The target is a tail assembly chaperone: MPTGSMKISALDRLKKAANLSPVKKTVKLSNGDELEFYRTPLTMAERERAQKPAGDDVNAFALQLLVQKAMDENGQRLFQAGQIAELKNEVRDADLQALMLAVISEDSEEDVDVKN

The starting nanobody, numbered sequentially like the target: QVQLVESGGGSVQAGGSLRLSCAASGSVVFIETVGWFRQAPGKEREGVAALRRVDGKTYYADSVKGRFTVSLDNAKNTVYLQMNSLKPEDTALYYCAAKDVFSTGRFSANGPDYWGQGTQVTVSA

A model of the two together, with the target as the first chain:
Amino acid sequence: MPTGSMKISALDRLKKAANLSPVKKTVKLSNGDELEFYRTPLTMAERERAQKPAGDDVNAFALQLLVQKAMDENGQRLFQAGQIAELKNEVRDADLQALMLAVISEDSEEDVDVKN
Amino acid sequence: QVQLVESGGGSVQAGGSLRLSCAASGSVVFIETVGWFRQAPGKEREGVAALRRVDGKTYYADSVKGRFTVSLDNAKNTVYLQMNSLKPEDTALYYCAAKDVFSTGRFSANGPDYWGQGTQVTVSA
């Protein structure tokens, strides 16, 4: 067994950098309450899965990402596909948009550079 | 895609106030960061203020800190820049800009994905 076979591949380096562990997200709702959920960083396969049922509809795509990726602390989905109509019709638009953004957003604070 | 339309520019005397508005339309759900840049004649475009939508965190250039306030009305998809205690040095063409959550890089002079047409602010001594 050659010791040189222990080299780390580029793919292994990408997998290590990905760190696909769940990240806690907190969204402040319009009534002042907070909603907590978990999601993993987005992969290409997940983007494709959410895109397929949405076609060209950007809001449908964002909603699919929310339903497919938002999870509780036990890794169970927070929402089901059958609840999409309720989300669209019975949740304030501002709250739904905050949820959809939070499920996608990566929490990098340093990428804002307002010089002077 | 996203369209940004500024309004509220004009002329004021030093010490005065102006409020700029930027109405966003289109695929706004994916806008991560929105803010304001300005460009004075003969100078490079510079960042003025920015707001992250996910948490409402705001950022300001040192030259405007304490005088300018950026804010967001999510219901109207409109970002504001309240400019108080204006100085002749604040004279510039002010641009609204937005960065998509999928875009990489910084919210800096060449980073944003979407730009408005600009609105002129002129401050007389």

All structures and binding outcomes here are computed predictions of interface quality, with no experiment behind them.

## Design 1: Phe30 to Leu, Arg53 to Ser

The binder's Phe30, in the CDR1 loop, rests against target Val58, Phe61, Ala62 and Ile104, while its Arg53, in CDR2, touches target Leu101. If both mutations go ahead, the running best, for now the starting design, is predicted to remain by far the better binder.

The variant cannot be placed reliably. Leucine may be too small for this hydrophobic patch, but either mutation could be responsible.

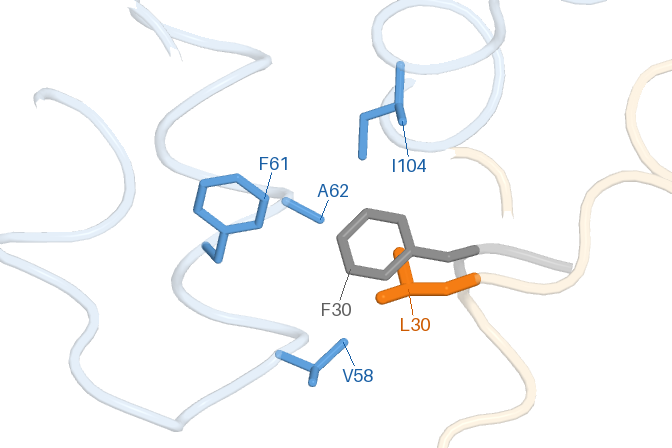
Phe30 to Leu, with the old side chain gray, the new one orange, and target Val58, Phe61, Ala62 and Ile104 blue. Each close-up shows one of several predicted models, with close polar atoms joined by dashes; the text follows the consensus of the predictions, so the two can differ.

## Design 2: Arg106 to Asp

In CDR3, Arg106 forms a salt bridge with target Asp113. With aspartate there, expect a much poorer binder than the running best.

No dependable binding mode emerges. Reversing the charge probably turns attraction to the target's acidic loop into repulsion.

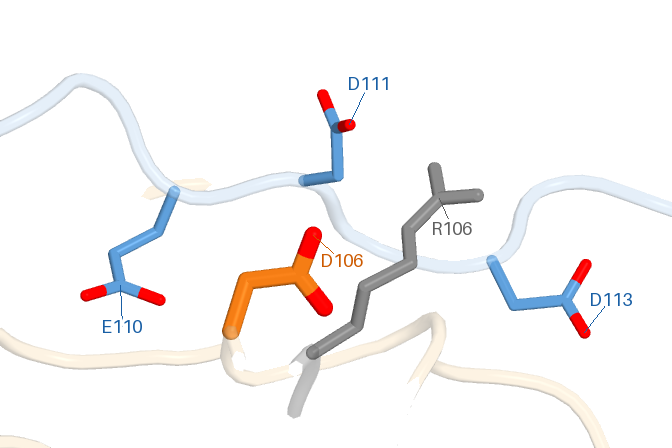
Arg106 to Asp beside target Glu110, Asp111 and Asp113.

## Design 3: Phe30 to Tyr

This mutation adds a hydroxyl to the binder ring that meets target Val58, Phe61, Ala62 and Ile104. According to the prediction, the variant binds worse than the running best.

Its contacts are uncertain, but a nonpolar patch plausibly offers the hydroxyl nothing to replace the water it must shed.

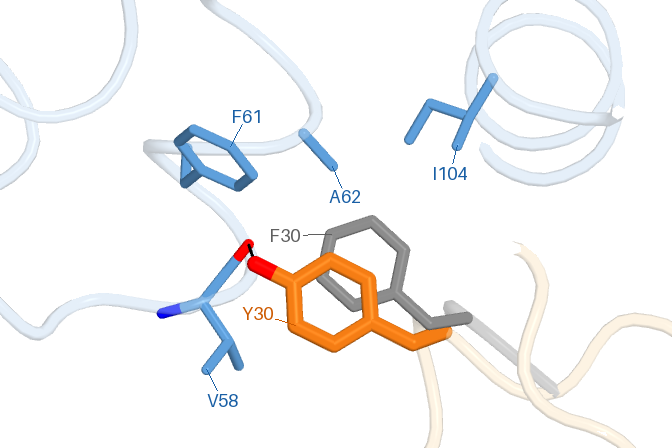
Phe30 to Tyr among target Val58, Phe61, Ala62 and Ile104.

## Design 4: Ser27 to Trp, Val101 to Gln, Phe107 to Lys

Binder Ser27 touches target Val58, and binder Val101 meets target Leu101, Ile104 and Ser105. In CDR3, Phe107 lies against target Val112 and pairs its backbone with Asp111 and Asp113. If all three change, the running best is expected to bind far better than the variant.

The complex is too uncertain to interpret. Two hydrophobic side chains become polar or charged and a small one becomes bulky, and any of these could hurt.

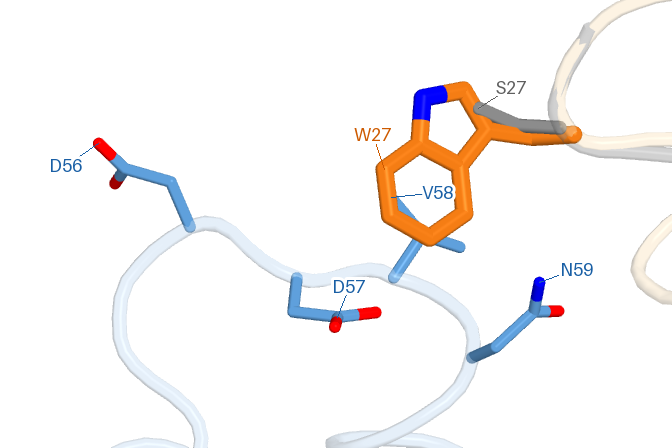
Ser27 to Trp, laid onto the earlier design's pose, near target Asp56, Asp57, Val58 and Asn59.

## Design 5: Tyr59 to Ser, Phe102 to Tyr

Tyr59 in CDR2 contacts target Val112, and Phe102 in CDR3 contacts target Arg47 and Ile104. With both mutations, the prediction is a poorer binder than the running best.

There is no trustworthy pose. Serine may give up nonpolar contact, or the new hydroxyl may suit its surroundings poorly.

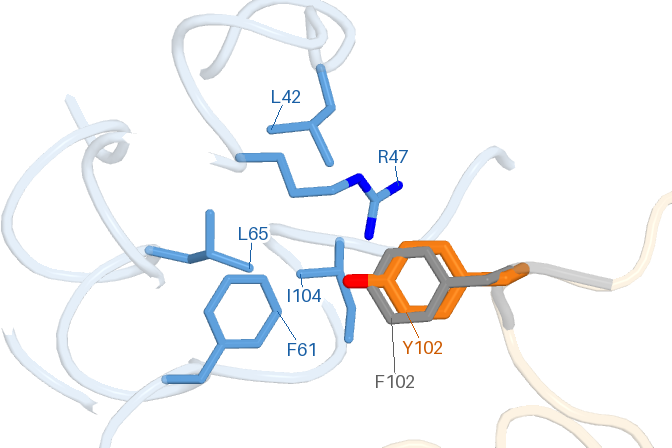
Phe102 to Tyr with target Leu42, Arg47, Phe61, Leu65 and Ile104.

## Design 6: Phe107 to Lys

Here the binder's only change replaces the ring lying against target Val112. The variant is computed to bind far worse than the running best.

It finds no convincing placement. Lysine could in principle make the same backbone hydrogen bonds, so the ring probably helps hold the target loop in position. This mutation could explain Design 4, though that does not clear the other two.

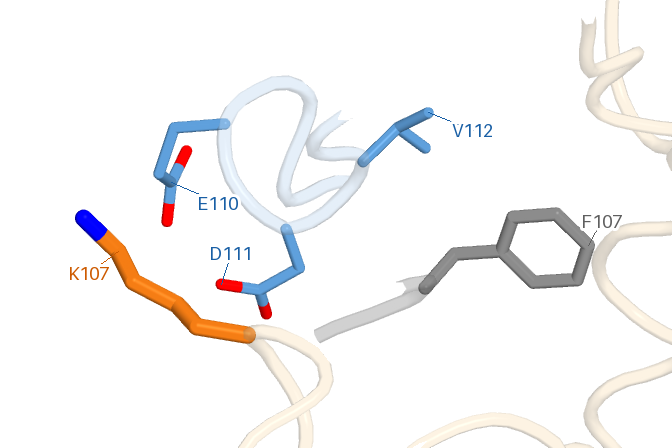
Phe107 to Lys, laid onto the earlier design's pose, beside target Glu110, Asp111 and Val112.

## Design 7: Tyr59 to Lys, Phe102 to Leu, Phe107 to Tyr

The binder's Tyr59 and Phe107 both touch target Val112, and its Phe102 meets target Arg47 and Ile104. If these mutations are made, the running best is predicted to stay the better binder.

The new contacts are unresolved. Added polarity around target Val112 and the loss of the ring near Ile104 are both possible causes.

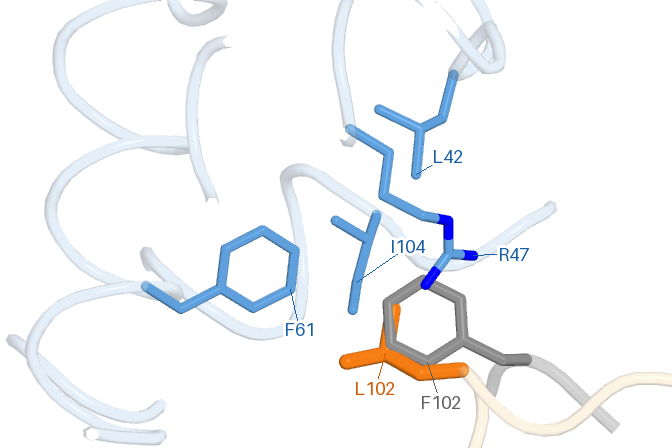
Phe102 to Leu with target Leu42, Arg47, Phe61 and Ile104.

## Design 8: Thr33 to Ile

Thr33, in CDR1, only grazes target Val112. With isoleucine there, expect a better binder than the running best, so the mutation is carried forward.

Ile33 makes fuller contact with that valine, and trading a hydroxyl for hydrocarbon likely suits such a partner. Elsewhere, binder Phe30 exchanges target Ile104 for Leu65, and binder Arg52 leaves target Val112. Binder Arg106 loses packing against target Asp113 but hydrogen-bonds to the Glu110 backbone.

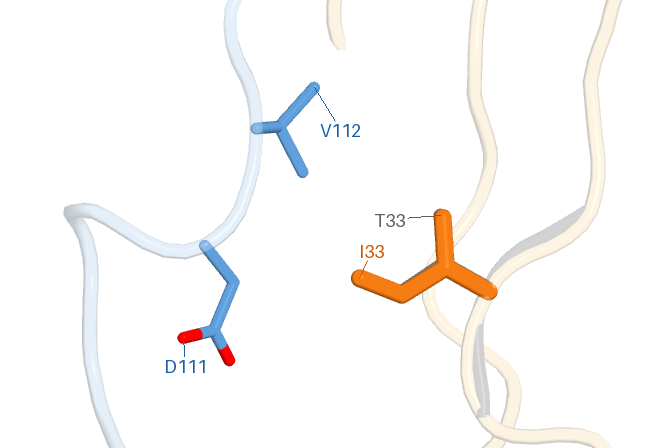
Thr33 to Ile next to target Asp111 and Val112.

## Design 9: Glu32 to Gln, Ile33 to Phe, Arg106 to Ile

Binder Glu32 now sits near the like-charged target Asp111, and binder Ile33 touches target Val112. The binder's Arg106 hydrogen-bonds to the target backbone at Glu110 and Val112. According to the prediction, this variant binds worse than the running best.

Gln32 merely brushes target Glu106, Phe33 contacts target Asp111 and Val112, and Ile106 meets target Asp111. Losing arginine's charge and hydrogen bonds may outweigh any relief from repulsion, consistent with Design 2, although the effects are not separated.

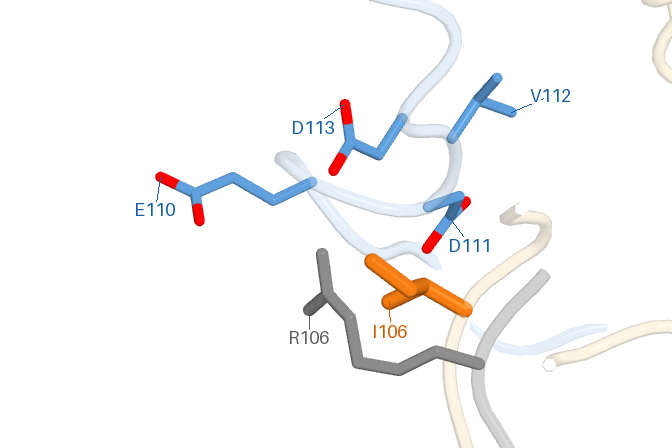
Arg106 to Ile along target Glu110, Asp111, Val112 and Asp113.

## Design 10: Val29 to Ser

Val29, in CDR1, nestles against target Ala62, Gln97 and Met100. If it becomes serine, the running best is expected to remain the better binder.

Ser29 keeps only Gln97. Binder Ser27 leaves target Val58, and binder Phe30 gives up target Phe61 and Leu65 for Asn59. In this background, new hydrogen bonds to target Ser105 and Asn116 apparently fail to repay the lost hydrophobic contact.

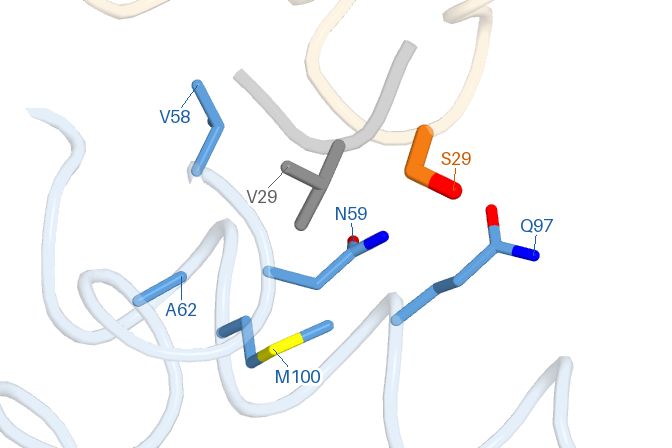
Val29 to Ser with target Val58, Asn59, Ala62, Gln97 and Met100.

## Design 11: Glu32 to Asp, Tyr59 to Val

Binder Glu32 lies close to target Asp111, and binder Tyr59 leans on target Val112. With both side chains shortened, the prediction is a better binder than the running best. Both mutations are kept alongside Ile33.

Asp32 is clear of Asp111 and lightly touches target Leu101, while Val59 meets target Val112, Asp113 and Val114. Binder Asp62 gains a salt bridge to target Lys115, although CDR3 loses hydrogen bonds to the target backbone. Less repulsion and a closer fit to the loop may both contribute.

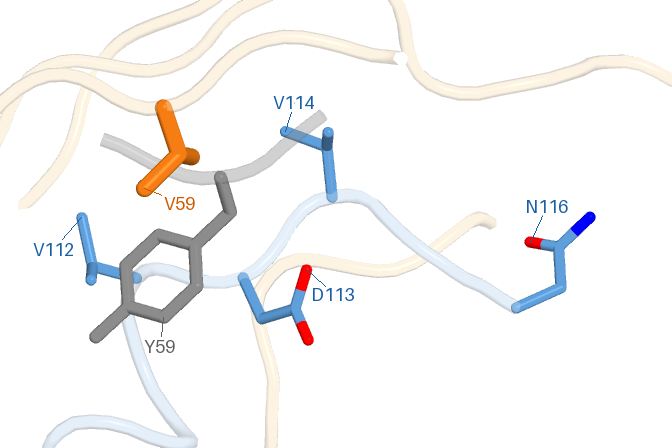
Tyr59 to Val beside target Val112, Asp113, Val114 and Asn116.

## Design 12: Val29 to Ser, Arg52 to Leu, Ala109 to Pro

Binder Val29 touches target Ala62, Gln97 and Met100. Arg52 in CDR2 contacts target Asp107 and hydrogen-bonds to the Ser108 backbone, while Ala109 in CDR3 skims target Asn116. The variant is modelled to bind far better than the running best, and takes its place with all three mutations.

Ser29 hardly reaches target Gln97, Leu52 rests on target Ser108, and Pro109 has no consistent target contact. Binder Phe30 trades target Phe61 and Leu65 for Met100. Binder Asp32 hydrogen-bonds to target Ser105 but approaches the acidic Asp107.

These contacts do not readily explain so large a gain. Since Ser29 alone was unfavorable, leucine may fit the target loop better, proline may stiffen CDR3, or the mutations may act together.

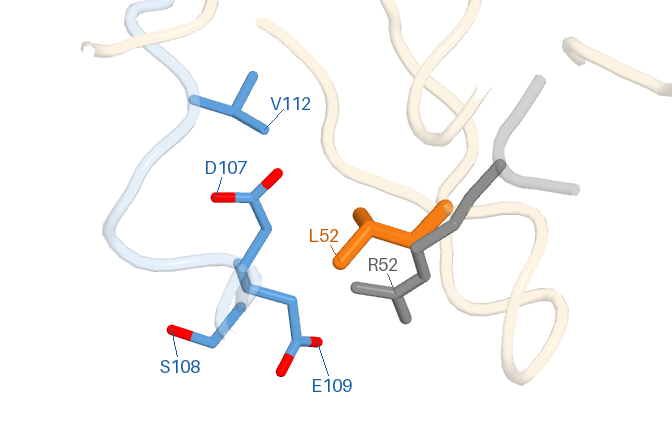
Arg52 to Leu near target Asp107, Ser108, Glu109 and Val112.

## Design 13: Val54 to Tyr, Val59 to Tyr, Gly105 to Asp

In CDR2, Val54 touches target Ala102, and Val59 touches target Glu109, Val112 and Val114. Gly105 in CDR3 just reaches target Asp107. If all three change, the running best is predicted to remain much the better binder.

Tyr54 spreads across target Lys25, Ala98, Leu101, Ala102 and Ser105, but Tyr59 misses Val114 and Asp105 finds no stable partner. Binder Arg106 also loses its salt bridge to target Asp111. Extra bulk and negative charge may together displace the acidic loop.

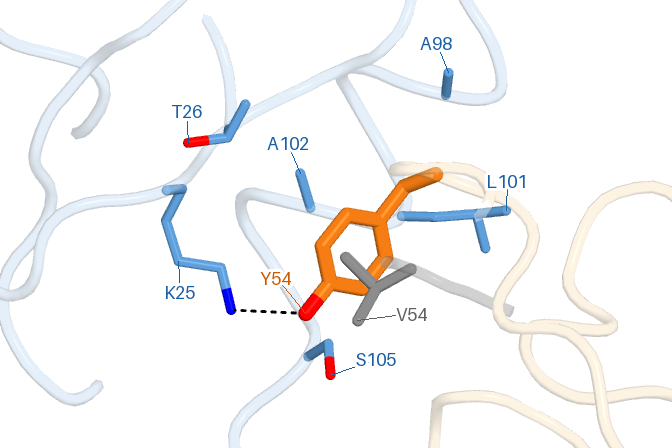
Val54 to Tyr among target Lys25, Ala98, Leu101, Ala102 and Ser105.

## Design 14: Phe30 to Arg

The binder's Phe30 now covers target Val58, Asn59, Ala62 and Met100. With arginine there, expect a far poorer binder than the running best.

No reliable complex results, probably because burying a charge on this largely nonpolar surface is costly.

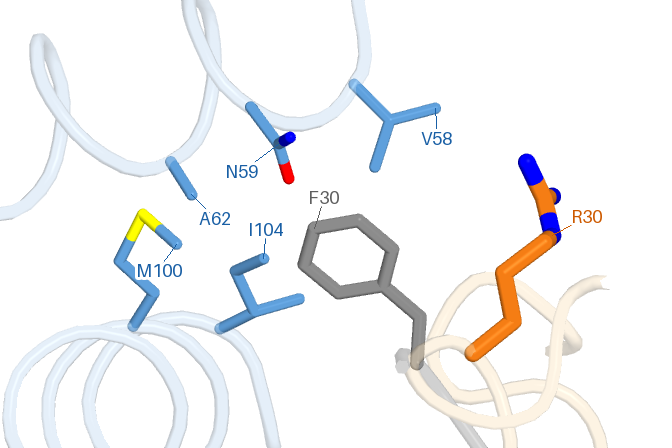
Phe30 to Arg with target Val58, Asn59, Ala62, Met100 and Ile104.

## Design 15: Phe102 to Leu

The binder's Phe102 now sits against target Val58, Phe61 and Ile104. According to the prediction, the leucine variant binds far worse than the running best.

Leu102 retains only Phe61, and gains elsewhere at target Val112 and Leu101 do not compensate. Being hydrophobic seems insufficient: the broad ring is probably needed to span this patch.

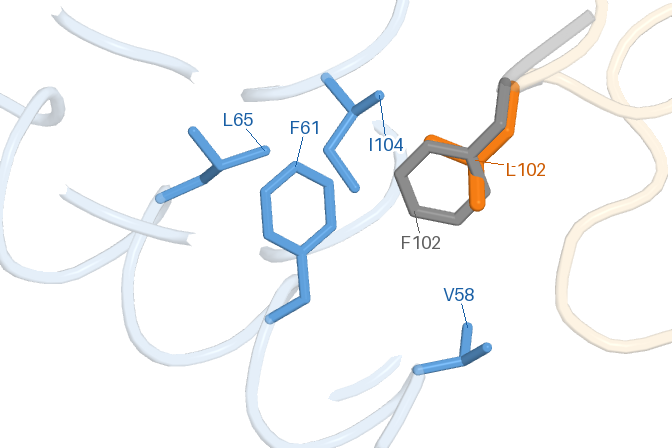
Phe102 to Leu beside target Val58, Phe61, Leu65 and Ile104.

## Design 16: Val101 to Phe

Binder Val101 fits against Leu101, Ile104 and Ser105 of the target. If it becomes phenylalanine, the running best is expected to stay far ahead as a binder.

The variant's placement is uncertain. Both residues are hydrophobic, so the likely problem is a ring too large for the space.

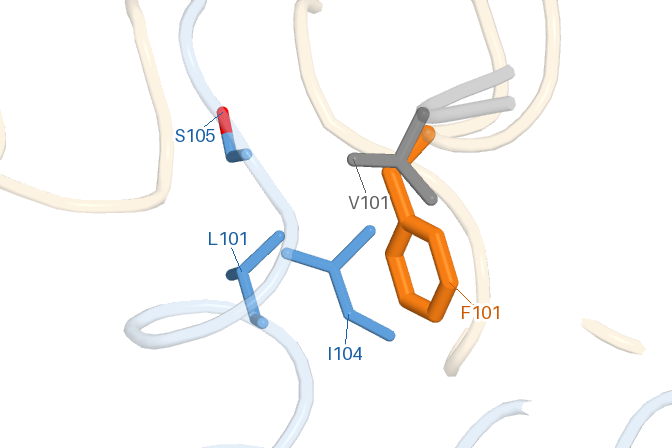
Binder Val101 to Phe against target Leu101, Ile104 and Ser105.

## Design 17: Val59 to Tyr

This restores the binder's original residue where valine contacts target Glu109, Val112 and Val114. With tyrosine back, the prediction is a poorer binder than the running best.

Tyr59 loses Val114. Binder Ala50 and Lys57 also lose their loop contacts, and binder Arg106 its salt bridge to target Asp111. The smaller valine probably lets the loop lie closer, suggesting that it contributed in Design 11.

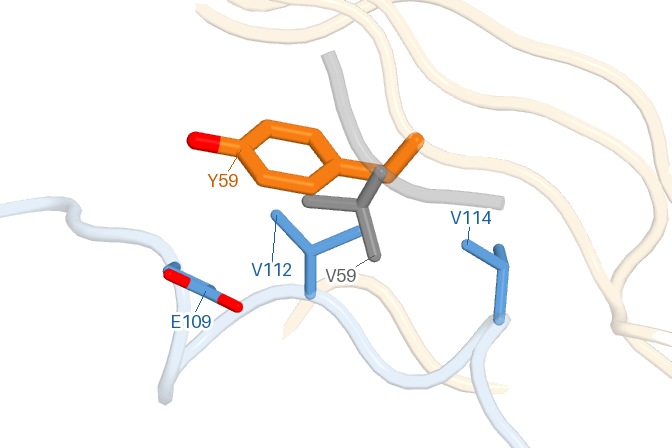
Val59 to Tyr next to target Glu109, Val112 and Val114.

## Design 18: Val54 to Tyr

The binder's Val54 touches only target Ala102. The tyrosine variant is computed to bind worse than the running best.

Tyr54 keeps that contact, reaches target Leu101 and Ser105, and hydrogen-bonds to target Lys25. The contacts do not explain the decline, a reminder that touching more of the target need not improve a design.

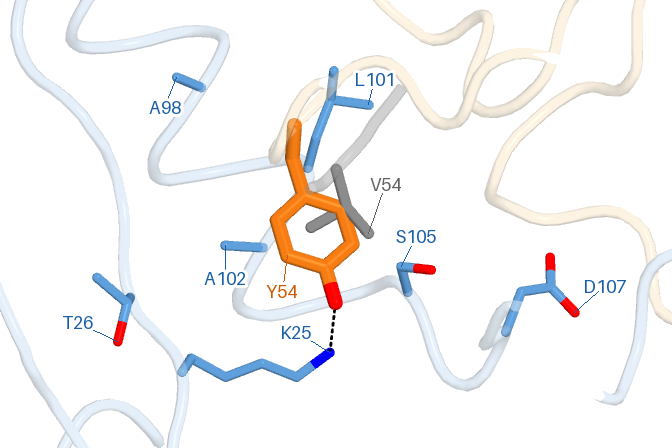
Val54 to Tyr with target Lys25, Leu101, Ala102, Ser105 and Asp107.

## What the predictions favor

Design 12 is the best overall and is predicted to bind far better than the starting nanobody. It carries Val29 to Ser, Glu32 to Asp, Thr33 to Ile, Arg52 to Leu, Tyr59 to Val and Ala109 to Pro.

Its sequence: QVQLVESGGGSVQAGGSLRLSCAASGSVSFIDIVGWFRQAPGKEREGVAALLRVDGKTVYADSVKGRFTVSLDNAKNTVYLQMNSLKPEDTALYYCAAKDVFSTGRFSPNGPDYWGQGTQVTVSA

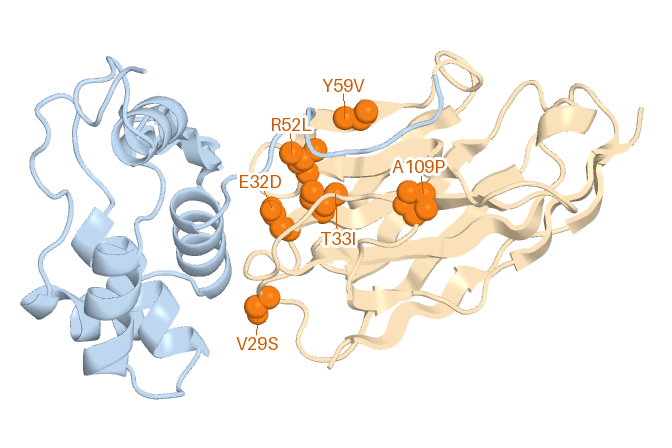
The final complex, with the target pale blue, the binder pale orange and side chains that differ from the start as orange spheres.

Against the target's helices, the predictions favor nonpolar side chains of matching size: phenylalanine at binder positions 30 and 102, and compact valine at 54 and 101.

Along the target's acidic loop, they favor arginine at binder position 106 for salt bridges, phenylalanine at 107 beside the backbone pairing, and valine at 59 against target Val112 and Val114. Isoleucine is preferred to threonine at binder position 33, though its partner shifts from target Val112 to Asp107 in the final complex. The binder's Asp32, Leu52 and Pro109 are supported only in combination, and its Ser29 is unfavorable when introduced alone.

The predictions argue against a hydroxyl or positive charge at binder position 30, an acid at 106, lysine at 107, shrinking 102 to leucine, and aromatic bulk at 54, 59 or 101.